# Mutating a nanobody against a Penicillium phosphotransferase

The target is a phosphotransferase enzyme family protein from Penicillium, possibly just one domain of it.

Target sequence: MLFPFPYYRDAVQLPGPLPDQVEIEQATRTLPKSSDYGGRLVVIRDKYVVKYGPLVTENEGYALLFIENQLKTAAPRLYAMYRHRDTLYIVMEYISSISLRDGVAFAHGGK

Starting nanobody, numbered sequentially rather than by an antibody scheme: QVQLQESGGGLVQAGGSLRLSCAASGNISSFDILGWYRQAPGKEREFVASIIIGDLTIYADSVKGRFTISRDNAKNTVYLQMNSLKPEDTAVYYCAVGRLRPNGGRGGMDYWGQGTQVTVSS

Modelled complex:
């Protein structure tokens, strides 16, 4: 069975409206990146982290869903994953007490 | 209904290798998650490895670099190659299949095998 893409979590489960493209692209608060994927890792309204860039892959979003569904490890929840002008945007939960350097990689052994 | 049967377990010396197989009575391609879990006596069941959305593999930290999950859709079978085995790998190993839950929440796998014992002696 195909998993739907683009992905959007039900709005009742969000901490507020999803950021739009203007808000994401004009965001000034960034987080350290663990690798060079040619894009940005931004924090929006202390509620969202958005990762986007030409080398960002859908696998990162699917891994976040797997962790939420199947593992007891704390990790950001996936809120949305979609393409805009051929760039993948992964919108996820902001958790200030968790390093997002390897949030997807918790299930991959931190790498 | 899908039935899963593990095989390939046994006793092995530390540093050795085993290959586990999981034969399914149903089509494994219809599931989002194909996975291996393990449970040692007195401990909670823990995640080992999975294939998700057909191609993405995910491993627990404790097995990364030593274990490899794979599948053969024509044989309707999932494998776990276990190399460089340690006594800490001693457990009953379970195959499981399930679906991702796109609207969040934790959930169980849909079907489980009965398990196969792996014992790694020092």
């Amino acid at each position: 069975m195909l998993f739907p893409f683009p992905y959007y979590r039900d709005a009742v489960q969000l901490p507020g409206p999803l950021p739009d493209q203007v808000e994401i692209e004009q965001a000034t608060r960034t987080l350290p990146k663990s690798s060079d994927y040619g894009g940005r890792l931004v924090v929006i309204r202390d509620k969202y982290v958005v990762k986007y860039g030409p080398l960002v892959t859908e696998n990162e979003g699917y891994a976040l869903l797997f962790i939420e569904n199947q593992l007891k490890t704390a990790a950001p929840r996936l809120y949305a994953m979609y393409r805009h002008r051929d760039t993948l945007y992964i919108v996820m939960e902001y958790i200030s007490s968790i390093s997002l350097r390897d949030g997807v990689a918790f299930a991959h052994g931190g790498k | 209904q899908v039935q899963l049967q593990e095989s390939g377990g046994g006793l092995v010396q530390a540093g050795g290798s085993l290959r586990l197989s999981c034969a399914a009575s149903g089509n494994i391609s219809s599931f989002d998650i194909l996975g291996w879990y393990r449970q040692a006596p007195g401990k909670e069941r823990e995640f080992v490895a999975s294939i998700i959305i057909g191609d993405l593999t995910i491993y627990a930290d404790s097995v990364k670099g030593r274990f490899t999950i794979s599948r053969d859709n024509a044989k309707n079978t999932v494998y776990l190659q276990m190399n460089s085995l340690k006594p800490e790998d001693t457990a009953v190993y379970y195959c499981a299949v399930g679906r991702l839950r796109p609207n969040g929440g934790r959930g169980g796998m849909d079907y489980w095998g009965q398990g196969t014992q792996v014992t790694v002696s020092s």

All structures and binding effects described here are predicted by computation, not measured.

## Design 1: L56F and T57H

These CDR2 mutations are predicted to be harmless but no better than the starting nanobody, which remains the baseline. F56 rests against the target's N59 and A63 just as leucine does, so the ring finds no new partner. H57 forms a backbone-to-backbone hydrogen bond with target G110, whereas threonine only brushes target H108. Elsewhere, the nanobody's I33 loses contact with target Q70, which may offset any gain.

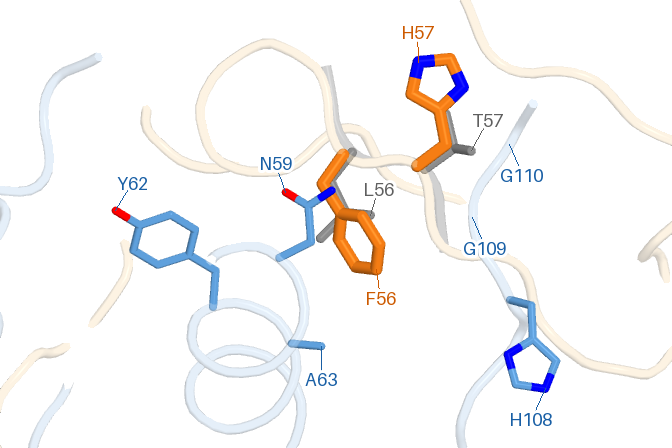
L56F and T57H near target N59, Y62, A63 and H108 to G110, with old side chains in gray, new ones in orange and target residues in blue. In every panel, a dashed line is a polar contact in that particular model; some don't hold up in repeat predictions, and the text doesn't count them.

## Design 2: L100H and G107N

This CDR3 pair is expected to hurt badly, and no reliable binding pose emerges. In the baseline, L100 sits against the target's hydrophobic F3, L65 and F66, while the G107 backbone hydrogen-bonds to target N69 and Q70. Histidine may be too polar for that patch, and asparagine may crowd the close backbone approach. Either could be responsible.

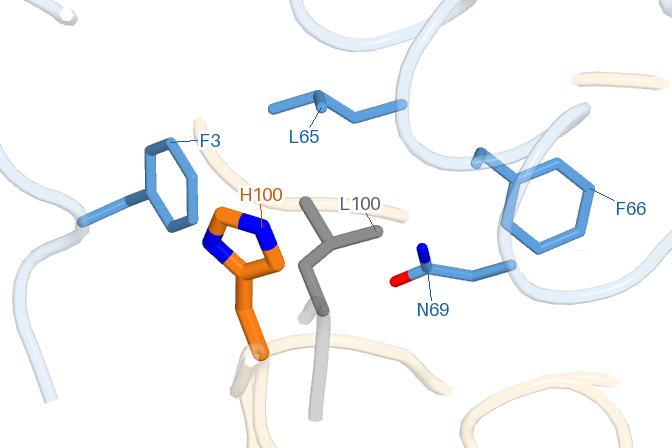
L100H, overlaid on the baseline pose, with target F3, L65, F66 and N69.

## Design 3: R106G

R106G alone is predicted to diminish binding sharply. This CDR3 arginine donates a hydrogen bond to the backbone of target L71 and lies along K72, just past a helix. Glycine can do neither, and the model no longer places the nanobody with confidence. The side chain probably anchors this stretch of the loop, and a glycine right after the nanobody's G105 may also make it floppier.

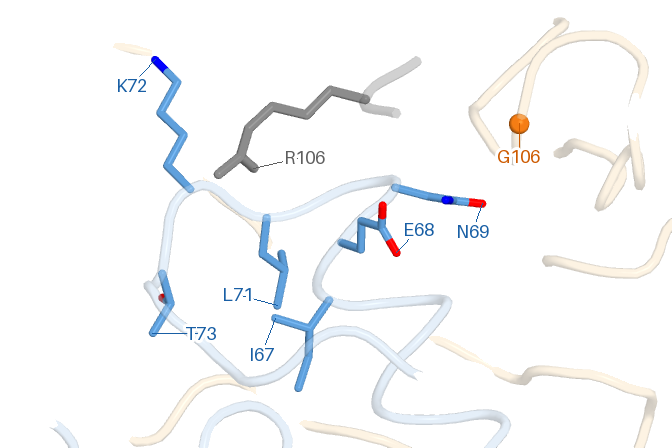
R106G, overlaid on the baseline pose, with target I67, E68, N69, L71, K72 and T73.

## Design 4: G105A and G108R

The modelled interface is about as good with these CDR3 mutations as without, and they are not kept. The G105 backbone hydrogen-bonds to target E68 and N69, whereas A105 only grazes N69. The nanobody's position 108 has little contact with target Q70 as either glycine or arginine. The contacts do not explain why losing those bonds costs so little.

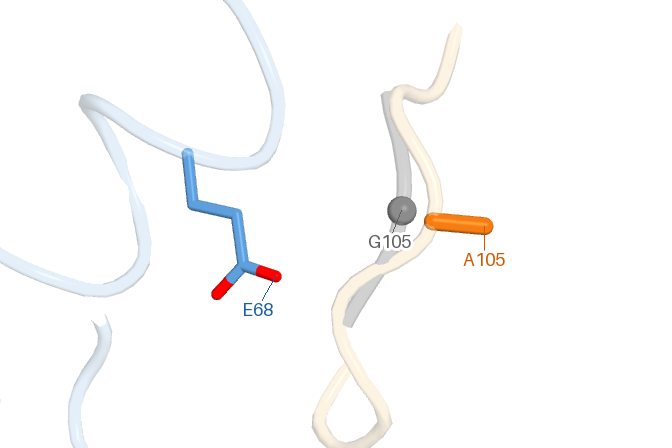
G105A beside target E68.

## Design 5: D32N

D32N, in CDR1, is predicted to boost binding and becomes the baseline. Aspartate only skims target M1, and asparagine skims M1 and F3, too small a difference to account for the gain. One possibility is that a neutral amide is easier to bring near the target's hydrophobic N-terminus than a carboxylate, which is costly to strip of water.

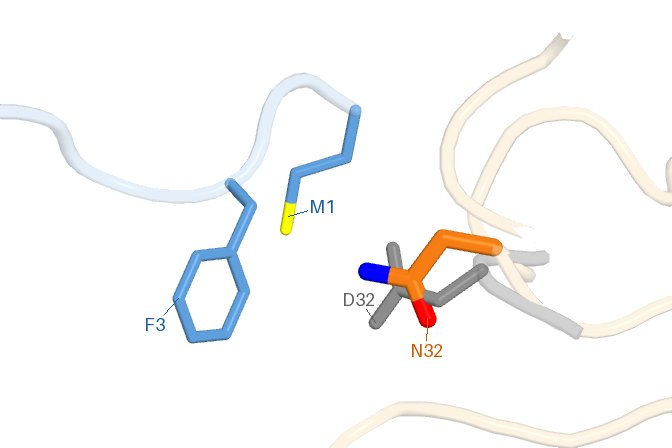
D32N with target M1 and F3.

## Design 6: I52Y

With I52Y in CDR2, the modelled interface deteriorates severely. Isoleucine lies against target F66, a helix residue that the nanobody's I33, I58 and L100 also touch. The tyrosine variant has no dependable pose. A long, rigid ring with a hydroxyl at its tip probably cannot fit such a crowded hydrophobic spot.

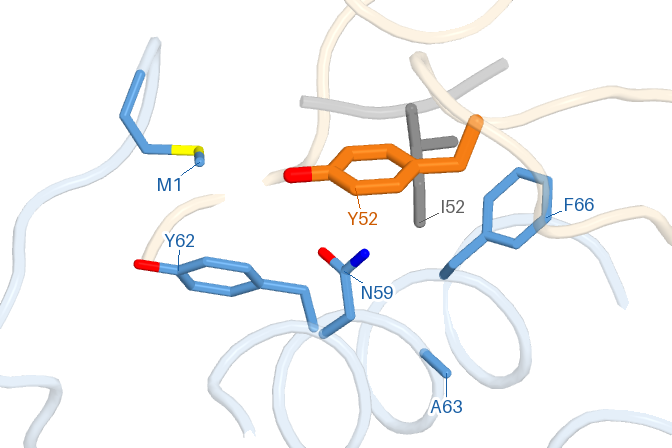
I52Y with target M1, N59, Y62, A63 and F66.

## Design 7: R101W and P102G

Together, these CDR3 mutations are predicted to be very harmful. R101 rests on target N69 and hydrogen-bonds to it through the backbone, while W101 contacts target F3, P4 and L65 instead. P102 leans on target F3 and makes a backbone hydrogen bond to Y7, but G102 holds no stable contact.

The pose shifts, and the nanobody also loses L100's contact with target L65, N103's bond to target Q13 and G105's bond to target E68. New hydrophobic contact apparently cannot pay for a displaced loop, though the blame cannot be divided between the mutations.

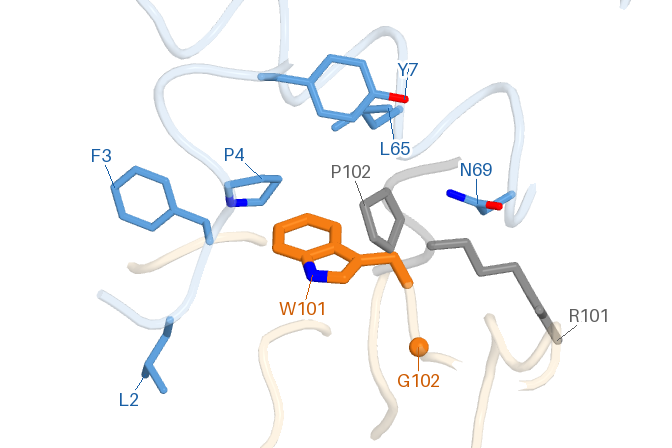
R101W and P102G with target L2, F3, P4, Y7, L65 and N69.

## Design 8: I58S

I58S is expected to hurt a great deal. This CDR2 isoleucine covers target A63 and F66, which lie about a turn apart on the same helix face. Serine is short and polar and keeps no steady hold on the target. Over in CDR3, the G105 backbone bond to target E68 disappears too, suggesting that I58 helps seat the whole nanobody.

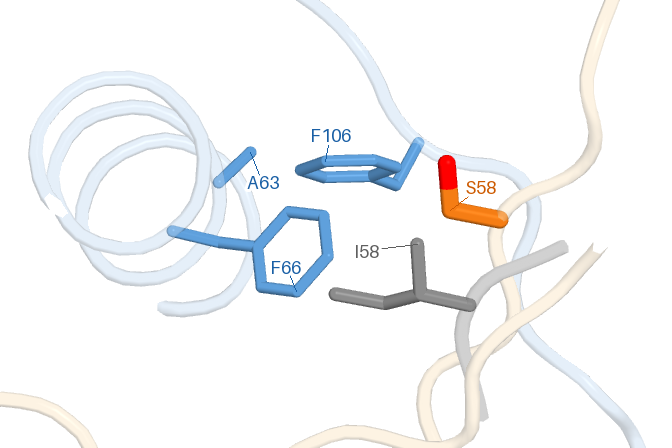
I58S with target A63, F66 and F106.

## Design 9: R106F

A large loss of binding is predicted for R106F, and the model finds no convincing pose. Phenylalanine offers bulk at this CDR3 position but cannot donate arginine's hydrogen bond to the target L71 backbone. Since glycine fails as well, the site seems to need a long side chain with a polar tip.

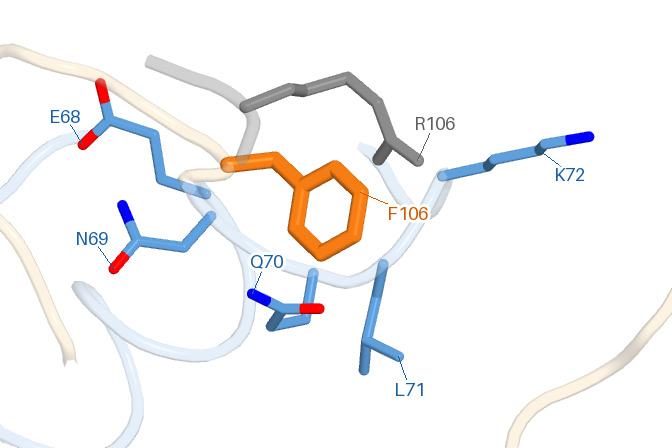
R106F, overlaid on the baseline pose, with target E68 through K72.

## Design 10: N103E and M109D

The modelled interface deteriorates drastically with this CDR3 pair, leaving no trustworthy pose. In the baseline, the N103 backbone hydrogen-bonds to target R9 and Q13, and the nanobody's M109 hardly reaches target Q70. Both replacements are acidic. E103 could be repelled by the nearby target D10, and D109 could disturb the base of the loop, but neither is tested alone.

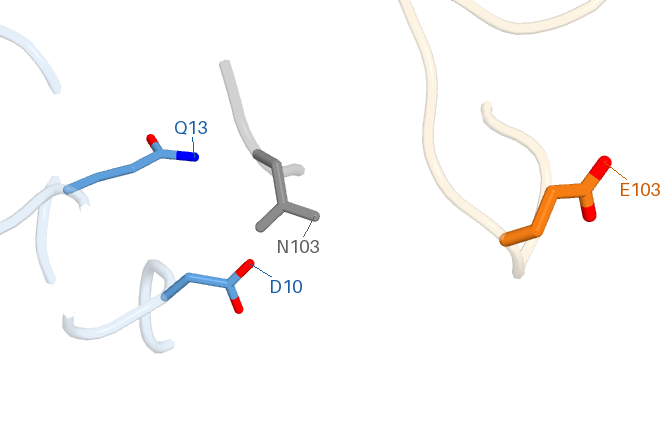
N103E, overlaid on the baseline pose, with target D10 and Q13.

## Design 11: G105T and R106T

Threonine at both of these CDR3 positions is predicted to diminish binding heavily. The baseline uses the G105 backbone to bond with target E68 and N69, and the R106 side chain to bond with the L71 backbone. The variant cannot be placed reliably. Threonine is probably too short to stand in for arginine, which could suffice as an explanation, though a branched side chain at 105 may add strain.

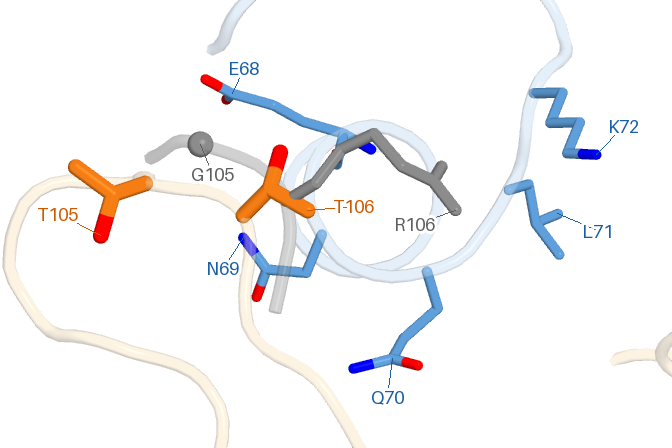
G105T and R106T, overlaid on the baseline pose, with target E68 through K72.

## Design 12: P102L and R106T

This CDR3 combination is predicted to be harmful, though less so than the earlier designs lacking R106. L102 keeps proline's contact with target F3 and its backbone bond to Y7, and adds packing against P4 and Y7. T106 gives up the bond to target L71 and only brushes E68 and N69. The missing arginine is the likelier cause, with the leucine perhaps cushioning the loss.

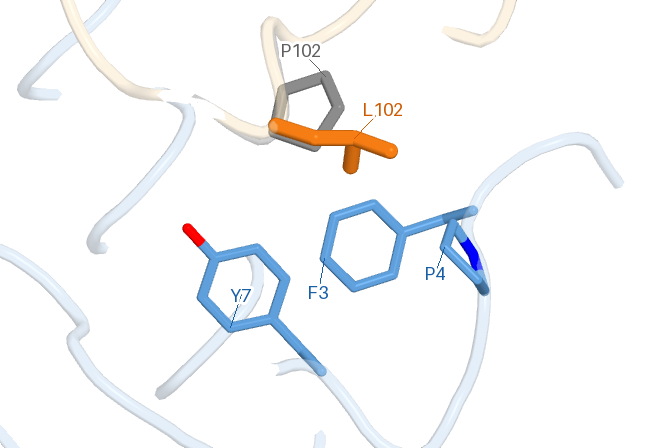
P102L with target F3, P4 and Y7.

## Design 13: I33P

I33P, in CDR1, is expected to hurt severely. Isoleucine presses against target F66, and with proline the model settles on no credible pose. Proline has less reach, lacks a backbone NH and restricts the chain, so it may both weaken the packing and reshape the loop.

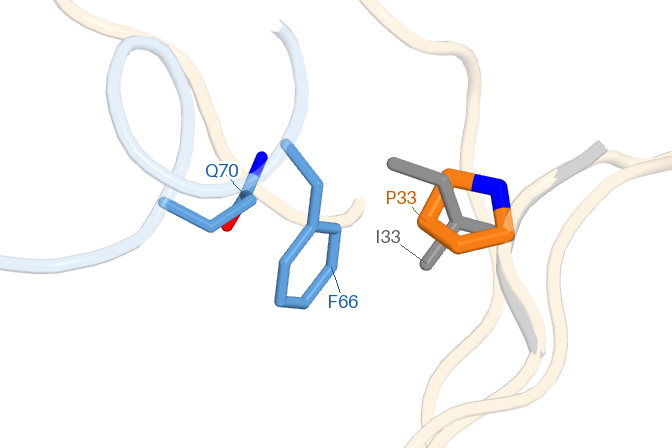
I33P, overlaid on the baseline pose, with target F66 and Q70.

## Design 14: I33L

I33L is predicted to be very harmful. Leucine still contacts target F66 and also reaches Q70, but the pose moves. In CDR3, R101 loses its packing and backbone bond with target N69, and N103 loses its bond to target Q13. Leucine and isoleucine differ only in where they branch, so this position appears to need a particular shape as well as hydrophobicity.

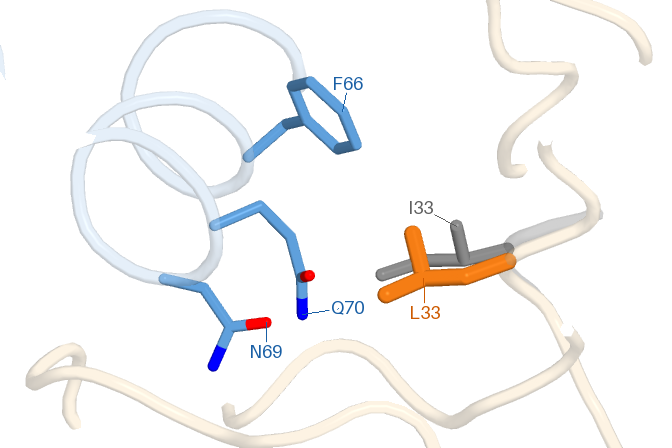
I33L with target F66, N69 and Q70.

## Design 15: I52L and N103R

This pair is predicted to be harmless, with no clear gain, so the D32N design remains the baseline. In CDR2, L52 keeps the contact with target F66 and adds Y62, suggesting that a similarly sized aliphatic residue fits where tyrosine does not. In CDR3, R103 retains the backbone bond to target Q13 but drops the one to R9. Bonding through the backbone may leave some freedom in the side chain here.

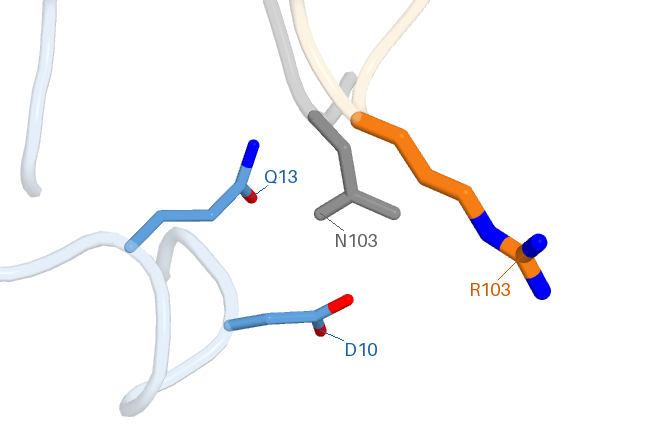
N103R with target D10 and Q13.

## Design 16: L100R and R101K

Predicted binding falls steeply with these CDR3 mutations, and no reliable pose remains. L100R puts a charge where leucine meets the target's F3, L65 and F66. R101K keeps its charge, although lysine may not lie against target N69 as arginine does. Position 100 is the stronger suspect, since the design with histidine there also fails, but both designs carry a second mutation.

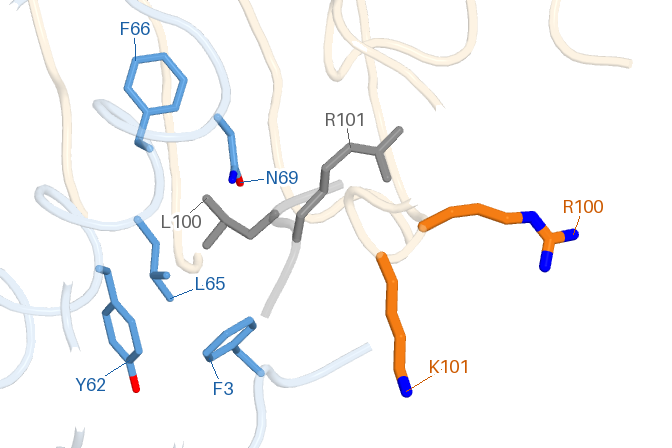
L100R and R101K, overlaid on the baseline pose, with target F3, Y62, L65, F66 and N69.

## Design 17: I53P

The modelled interface improves with I53P, which joins D32N in the baseline. In CDR2, proline contacts the same target residues as isoleucine, F3 and Y62. However, the pose shifts, and the nanobody's L34 now rests on target M1. The benefit may come from that reseating, allowed by a smaller side chain or a changed loop shape.

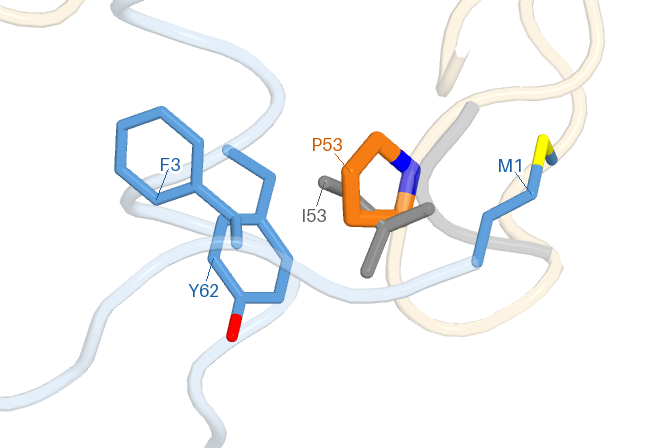
I53P with target M1, F3 and Y62.

## Design 18: P53V and G54R

These CDR2 mutations are expected to help, and both are kept. V53 stays on target Y62 and trades F3 for L2. G54 has only glancing contact with target N59 and Y62, and R54 only with M1.

Their neighbors change more: the nanobody's D55 gains a hydrogen bond to target N59, and L56 picks up target Y62 as I52 lets go of it. This suggests a better-seated CDR2, though neither mutation can take the credit alone.

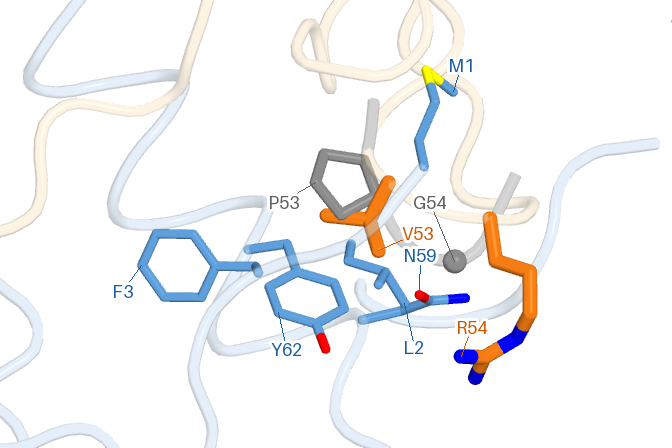
P53V and G54R with target M1, L2, F3, N59 and Y62.

## The resulting nanobody

Design 18 is the best overall. It differs from the start by D32N, I53V and G54R, has a confidently modelled interface, and is predicted to bind far better. In this complex, N32 also hydrogen-bonds to the backbone of target L2.

Final sequence: QVQLQESGGGLVQAGGSLRLSCAASGNISSFNILGWYRQAPGKEREFVASIIVRDLTIYADSVKGRFTISRDNAKNTVYLQMNSLKPEDTAVYYCAVGRLRPNGGRGGMDYWGQGTQVTVSS

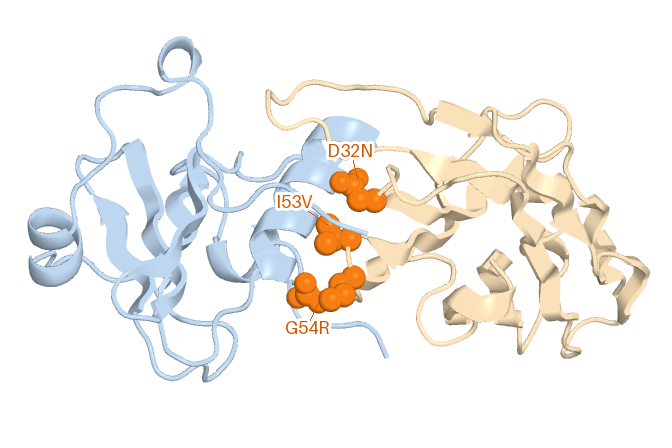
The final complex, with the target in pale blue, the nanobody in pale orange and side chains that differ from the start as orange spheres.

## What this target wants from a binder

The predictions favor closely fitted hydrophobic side chains around target F66 and its helix neighbors Y62, A63 and L65. On the nanobody, that means isoleucine at 33, isoleucine or leucine at 52, isoleucine at 58 and probably leucine at 100, with framework F47 and S50 also touching F66. Avoid reshaping 33, putting a large ring at 52, or making 58 small and polar. Polar or charged residues at 100 look risky too.

They also favor a CDR3 that keeps its backbone bonds to target Y7, Q13, N69 and Q70, along with R106 reaching the target L71 backbone. Every design that replaces R106 fares worse. R101, P102 and G107 are safest retained, although the evidence comes from paired mutations. Positions 103, 105 and 108 accept some substitutions, but the acidic pair at 103 and 109 is best avoided.

The predicted gains lie at the edge of the core, toward the target's N-terminus and Y62: a neutral amide at 32 and a compact nonpolar residue at 53, with valine tested only alongside R54. Extra contacts that come at the cost of CDR3's hydrogen bonds are not favored.